The target is the molybdopterin synthase sulfur carrier subunit from Chloroflexota.

Target sequence: MDDHINLTVEFYGTSRQAADTSQLNIEIPSDNSVLWSDITTTLLEKLPGLAGKVIEVGSGCLVSSYAINLNGRHFINQEKTAFKDGDVLIIVPSMAGG

Starting nanobody, numbered sequentially like the target rather than by an antibody scheme: QVQLQESGGGLVQAGGSLRLSCAASGSISSDAAMTWYRQAPGKQREWVATMLSSGTGLYASSVEGRFTLSRDNAKNTVYLQMNSLKPEDTAVYYCNLEQGLDEYWGQGTQVTVSS

This is the structural model for those sequences.
């Protein structure tokens, strides 16, 4: 693997319990940017507890009770975001319920 | 191992302000994050705001611009400044601390906003 993107995913609230860790650093082969689908493939491989609880099985969509804040700066639509080296994805509950 | 004490709730008229405090005691790790949740009667508990270990505050859209987190590391205390309060902010507010995989809850403090 000649080039790769390094990302950090941080889990808060119920997503932390599902992940069984507070964060994960991931490397994805890419020379520029990666998509949410690339990230979810790696997340489900390394953290299978996310399946069905944080990341929907099959579709790979973020479960609707969560949201992603990028780099502590703003909430994003992860389906329309190209992630770059050094990005930090912060997963928080986005609505009522725990 | 960790104990949380909320304070600062009360009755206030719409448009008013309150400051909630959540003081943590015990062994607090450097990766700890403190979160405010609220629960109104007959409703599910709602995420309000999280103070990340970095000091960055994240806010639910319903409160962004009106509520502000701050922290006093010497006292292991996070504050929630609530301005421009609305009747729909009426709830019991709960402080939560997460460090590693451990989770701790305060007893809750009532906030009541009259019209």
């Amino acid at each position: 693997m000649d080039d790769h993107i390094n990302l950090t995913v941080e889990f808060y609230g119920t997503s932390r319990q599902a992940a069984d860790t507070s964060q994960l650093n991931i490397e994805i082969p890419s020379d520029n940017s990666v998509l949410w689908s690339d990230i979810t493939t790696t997340l489900l491989e390394k953290l299978p507890g996310l399946a069905g609880k944080v990341i929907e099985v099959g579709s790979g969509c973020l479960v609707s009770s969560y949201a992603i804040n990028l780099n502590g700066r703003h909430f994003i639509n992860q389906e329309k975001t190209a992630f770059k080296d050094g990005d930090v994805l912060i997963i928080v509950p986005s609505m009522a319920g725990g | 191992q960790v104990q949380l004490q909320e304070s600062g709730g009360g009755l206030v008229q719409a448009g008013g302000s309150l400051r909630l405090s959540c003081a943590a005691s015990g062994s607090i790790s450097s990766d700890a994050a403190m979160t405010w949740y609220r629960q109104a009667p007959g409703k599910q508990r709602e995420w309000v705001a999280t103070m990340l270990s970095s000091g960055t505050g994240l806010y639910a859209s319903s409160v962004e611009g009106r509520f502000t987190l701050s922290r006093d590391n010497a006292k292991n205390t996070v504050y929630l400044q609530m301005n421009s309060l609305k009747p729909e902010d009426t709830a019991v507010y709960y402080c939560n601390l997460e460090q590693g995989l451990d989770e701790y809850w305060g007893q809750g403090t009532q906030v009541t906003v009259s019209s």

All structures and binding changes described here are computational predictions, not measurements.

## Mutant 1: L52F

L52F, in the binder's CDR2, is predicted to bind much worse than the starting design. The leucine rests against target Y12 and I90, whereas the phenylalanine mutant cannot be placed reliably on the target. A rigid ring may be too bulky for this hydrophobic patch.

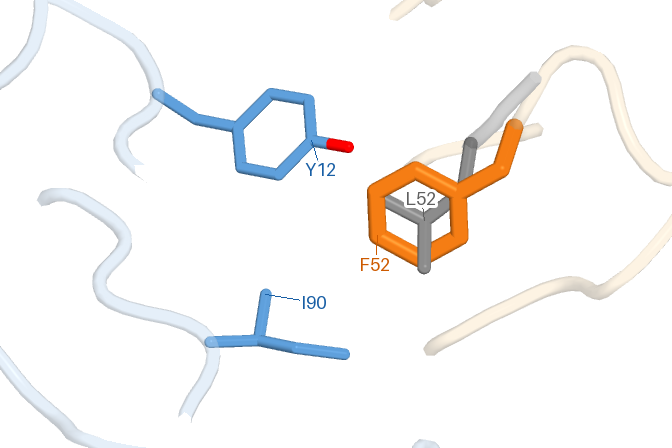
L52F is shown with target Y12 and I90, with the old side chain gray, the new one orange and the target's residues blue. These views use one predicted model apiece and draw its polar contacts as dashes; the description keeps to bonds found in a majority of the models.

## Mutant 2: T56D and L101Y

Together, T56D in CDR2 and L101Y in CDR3 are expected to hurt binding severely. Before mutation, T56 touches target G72, and L101 lies against target R16, D20 and T21. Afterward, no dependable binding arrangement emerges. Either the new charge or the larger ring could be responsible.

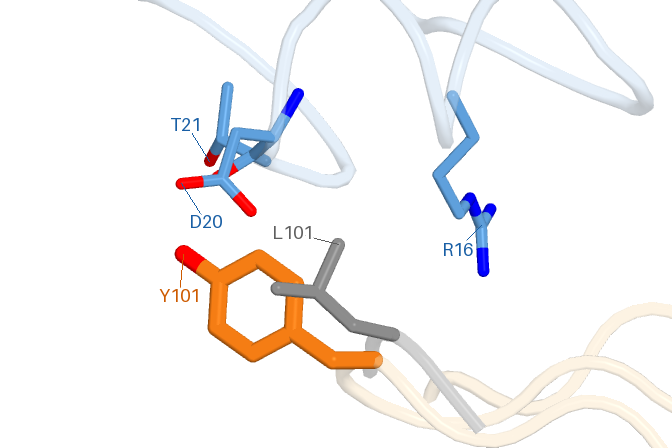
L101Y is overlaid on the earlier design's pose, with target R16, D20 and T21.

## Mutant 3: E98D

The CDR3 mutation E98D is predicted to impair binding. Glutamate hydrogen-bonds to the backbone of target G13 and lies against target R16. Aspartate keeps the bond but loses the R16 contact, and binder T56 also leaves target G72. The shorter side chain probably cannot reach both partners.

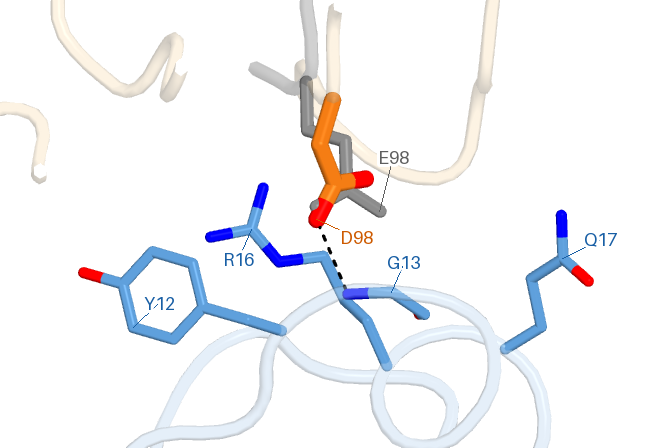
E98D is shown with target Y12, G13, R16 and Q17.

## Mutant 4: L58N

With L58N in CDR2, the nanobody is predicted to bind far worse. The leucine sits against target N69, but the model finds no convincing placement for the mutant. Although N69 is polar, the surface around it includes hydrophobic residues and may suit leucine better than an amide.

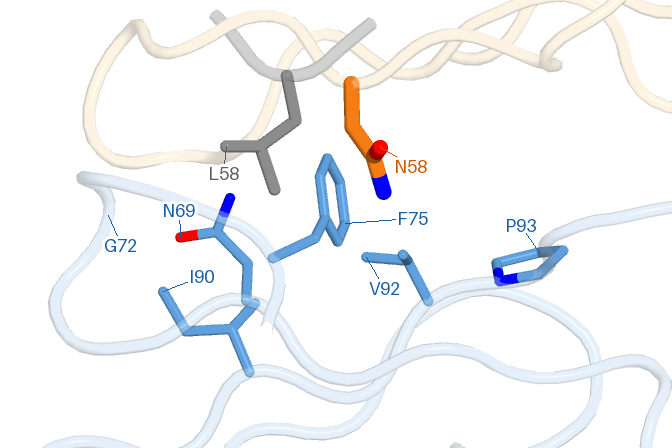
L58N is shown with target N69, G72, F75, I90, V92 and P93.

## Mutant 5: T56N and E98Q

Combining T56N and E98Q is expected to leave binding about the same. N56 only grazes target G72. Q98 preserves the hydrogen bond to target G13 and the contact with R16, and also nestles against G13, while binder W47 gains contact with target S94. Length and hydrogen bonding may matter more than charge at position 98, though the two mutations could offset each other. Neither is kept.

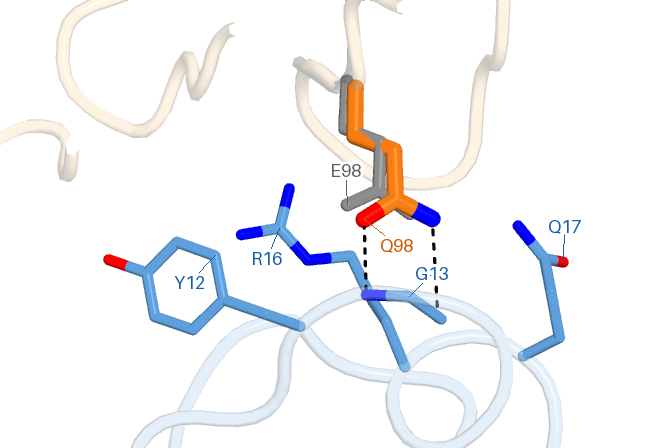
E98Q is shown with target Y12, G13, R16 and Q17.

## Mutant 6: A33V

A33V, in CDR1, is predicted to impair binding greatly. Valine touches target Y12 just as alanine does, but binder L52 loses its contact with target I90. The added bulk may push the surfaces apart where both binder residues meet Y12.

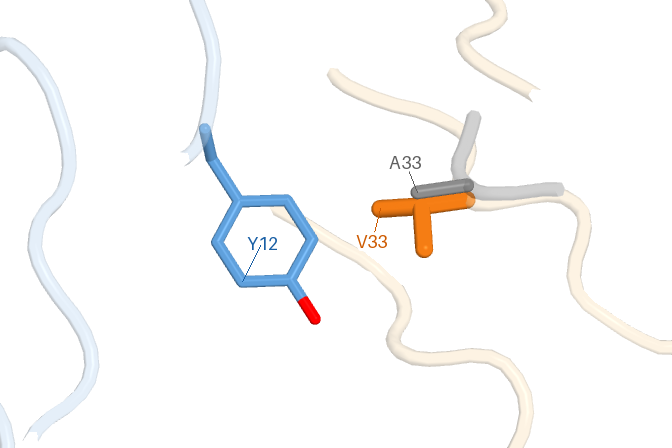
A33V is shown with target Y12.

## Mutant 7: G57P

G57P, in CDR2, is expected to help binding. Neither glycine nor proline makes a consistent contact with the target, so contacts do not explain the gain. Proline restricts the backbone and may steady the neighboring T56 and L58. This mutant becomes the best design so far, and G57P is carried forward.

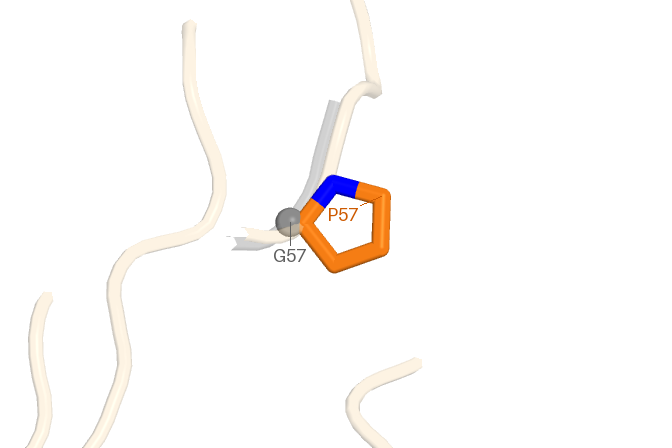
G57P is shown, with no target residue close enough to be drawn.

## Mutant 8: L58Y

The L58Y mutant is predicted to bind much worse than the best design so far. Leucine's contact with target N69 gives way to an uncertain arrangement of the whole complex. Together with the asparagine result, this suggests that the site needs both leucine's moderate size and its nonpolar character.

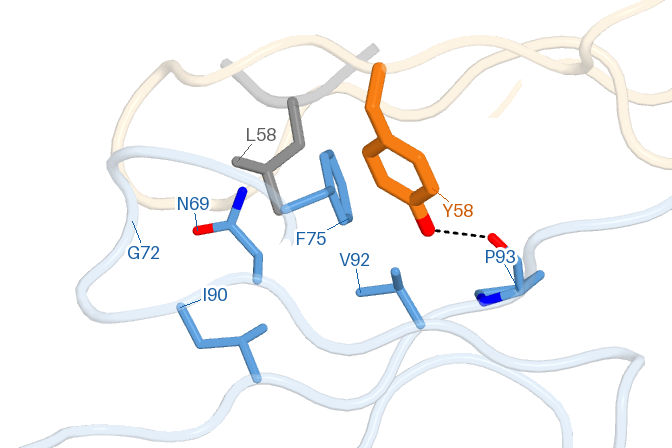
L58Y is shown with target N69, G72, F75, I90, V92 and P93.

## Mutant 9: L58N

L58N, now in the presence of P57, is again expected to hurt binding badly. The model cannot settle on a complex once the leucine beside target N69 is replaced. The adjacent proline does not appear to make a polar residue more acceptable here.

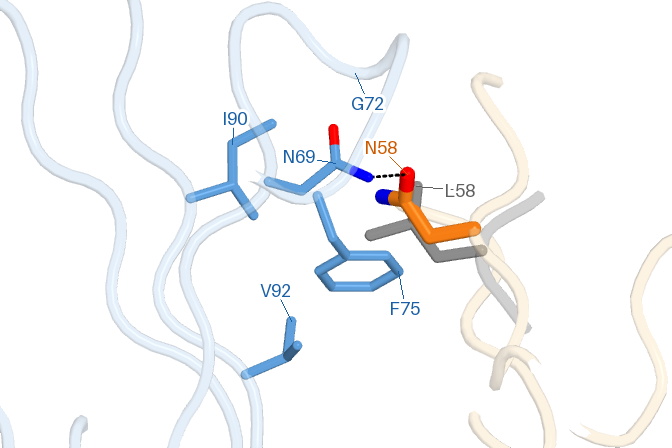
L58N is shown with target N69, G72, F75, I90 and V92.

## Mutant 10: E98L

With E98L, the binder is predicted to bind worse. Leucine retains contact with target R16 and adds one with Y12, but its side chain cannot hydrogen-bond to the G13 backbone. The new nonpolar contact apparently does not make up for that loss.

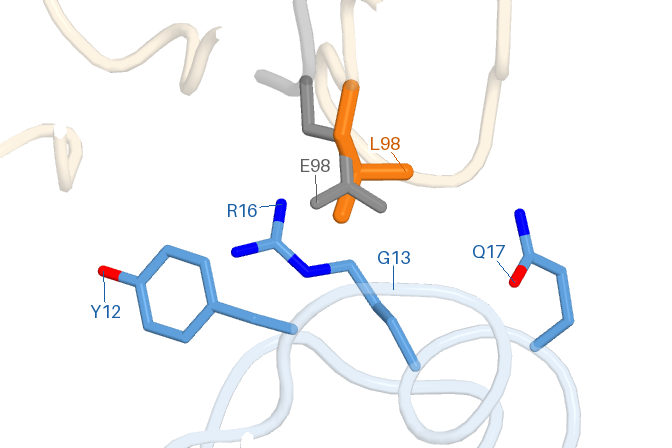
E98L is shown with target Y12, G13, R16 and Q17.

## Mutant 11: G100L

G100L, in CDR3, is predicted to impair binding sharply. The backbone hydrogen bond from position 100 to target R16 survives, and binder L101 gains a backbone hydrogen bond to target Q17. These contacts do not account for the decline. The loop may need a shape that glycine adopts more easily.

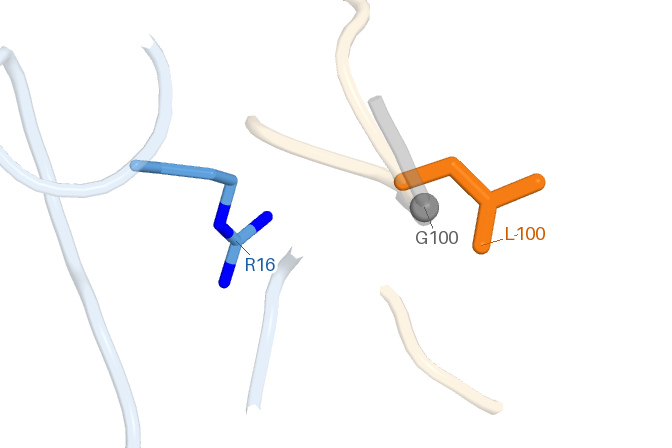
G100L is shown with target R16.

## Mutant 12: G100R

G100R is expected to hurt binding. Like glycine, arginine hydrogen-bonds to target R16 through its backbone, and its side chain adds no contact. A positive charge near R16 may be unfavorable, but the larger loss with uncharged leucine points more toward the removal of glycine itself.

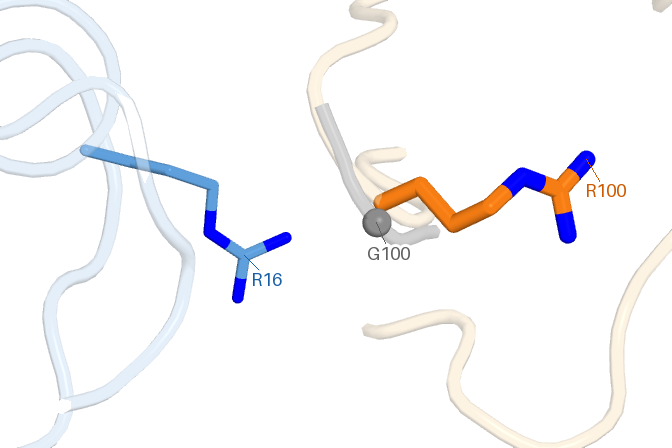
G100R is shown with target R16.

## Mutant 13: L52Y

The L52Y mutant is predicted to bind far worse. Leucine fits against target Y12 and I90, while tyrosine leaves the binder's position in doubt. The similar result with phenylalanine suggests that the ring, more than the hydroxyl, is the difficulty.

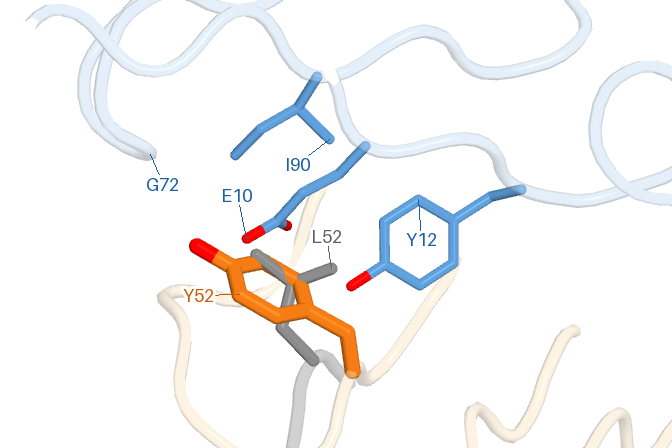
L52Y is shown with target E10, Y12, G72 and I90.

## Mutant 14: E98T

E98T is expected to hurt binding substantially. Glutamate engages target G13 and R16, but threonine yields no trustworthy model of the complex. Although threonine can form hydrogen bonds, it is probably too short and branched to do the same job.

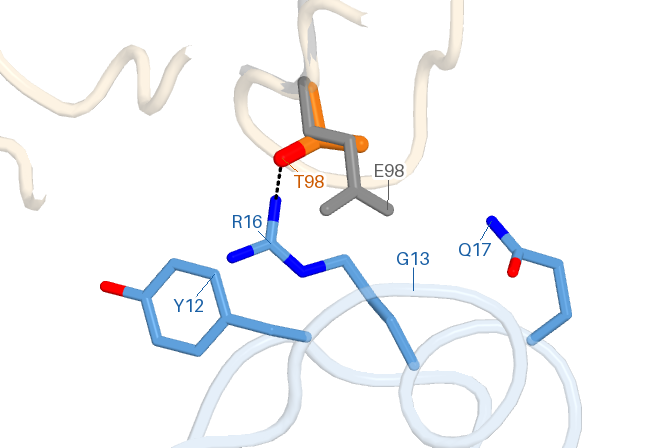
E98T is shown with target Y12, G13, R16 and Q17.

## Mutant 15: S54T and Y59I

The CDR2 pair S54T and Y59I is predicted to improve binding. Position 54 has no lasting contact with the target before or after, and I59 merely brushes target F75, as Y59 does. The contacts offer no explanation, and neither mutation can be credited alone. Both join G57P in the best design so far.

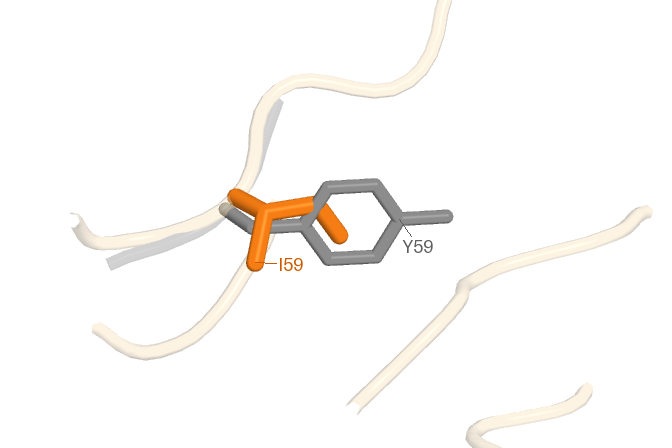
Y59I is shown, with no target residue close enough to be drawn.

## Mutant 16: E98L

E98L, now alongside T54 and I59, is predicted to bind much worse than the best design so far. This time the loss of the glutamate that meets target G13 and R16 leaves no reliable complex. The penalty is larger than before and again suggests a need for a hydrogen-bonding side chain.

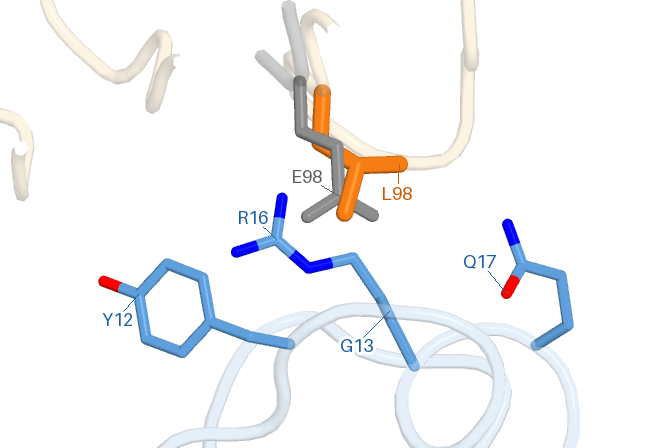
E98L is shown with target Y12, G13, R16 and Q17.

## Mutant 17: T56I

T56I is expected to make little difference to binding. Isoleucine lies against target G72 as threonine does, so the hydroxyl seems dispensable. In the binder's framework, Y37 gains contact with target A96 and R45 forms a backbone-to-backbone hydrogen bond with it, without a net predicted benefit. T56 is retained.

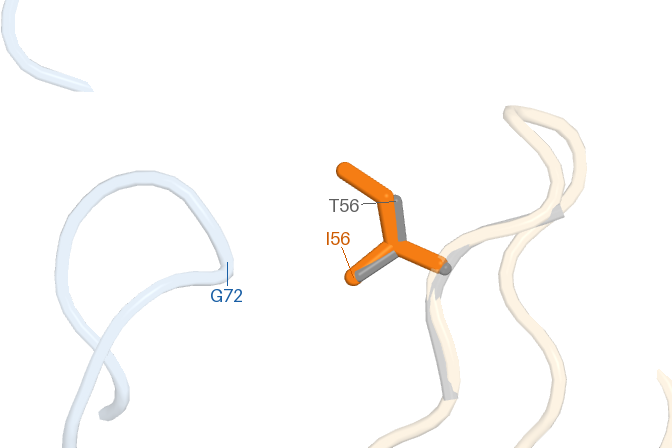
T56I is shown with target G72.

## Mutant 18: G100W

G100W is predicted to impair binding severely. The backbone hydrogen bond to target R16 persists and the ring finds no partner, so the contacts again leave the loss unexplained. With aliphatic, charged and aromatic replacements all disfavored, glycine's small size or flexibility probably matters.

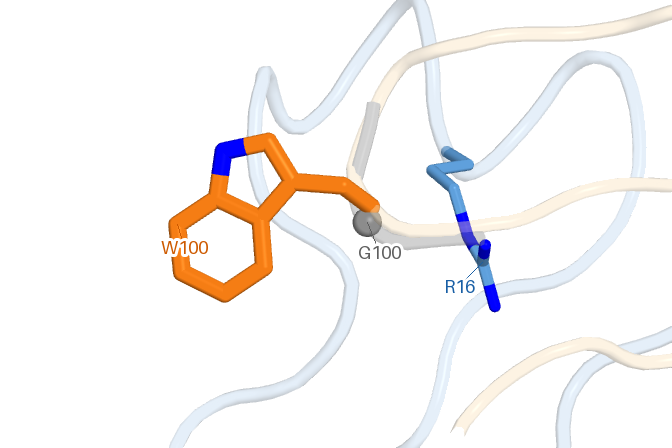
G100W is shown with target R16.

## Mutant 19: S53P

S53P, in CDR2, is expected to help binding. Serine has no regular contact with the target, while proline lightly touches target Y12. So faint a contact may matter less than a stiffer backbone next to binder L52. The mutation is kept.

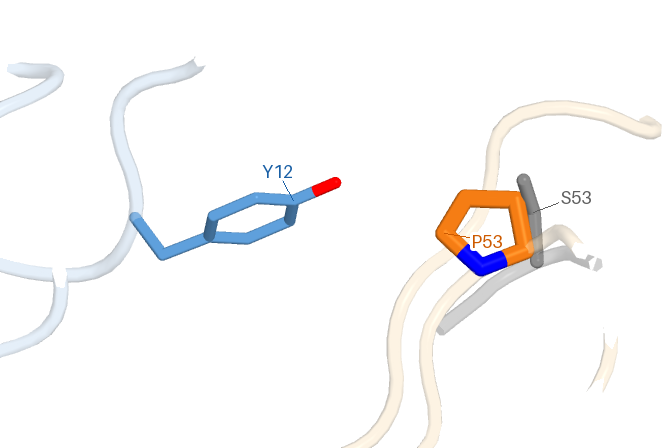
S53P is shown with target Y12.

## What the predictions favor

The best design overall carries S53P, S54T, G57P and Y59I, all in CDR2. It is predicted to bind much better than the starting nanobody, and its interface is modelled with confidence.

Final sequence: QVQLQESGGGLVQAGGSLRLSCAASGSISSDAAMTWYRQAPGKQREWVATMLPTGTPLIASSVEGRFTLSRDNAKNTVYLQMNSLKPEDTAVYYCNLEQGLDEYWGQGTQVTVSS

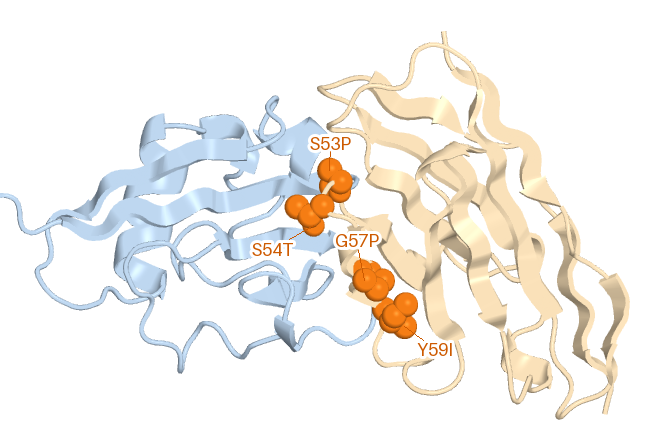
The whole final complex is shown with the target pale blue, the binder pale orange and the side chains that differ from the start as orange spheres.

The predictions favor compact nonpolar side chains against the target's strands: binder A33 at target Y12, L52 at Y12 and I90, and L58 at N69 and G72. Valine at 33, aromatic rings at 52, and asparagine or tyrosine at 58 are all strongly disfavored. Binder position 56, beside target G72, accepts threonine or isoleucine. In the framework, W47 meets target F75, V92 and P93, and E46 meets M95, though neither position is varied.

Around target G13 and R16, the predictions favor a long, hydrogen-bonding side chain at binder position 98, namely glutamate or possibly glutamine, over shorter or nonpolar ones. Position 100, whose backbone bonds to R16, is best left as glycine. L101 covers target R16, D20 and T21, but its preferences remain unclear because it is never mutated alone.

The predicted gains come from CDR2 positions that have little or no contact with the target. This target therefore appears to favor a binder that keeps its main contact residues, avoids extra bulk among them, and refines the loop that supports them, particularly with prolines at 53 and 57.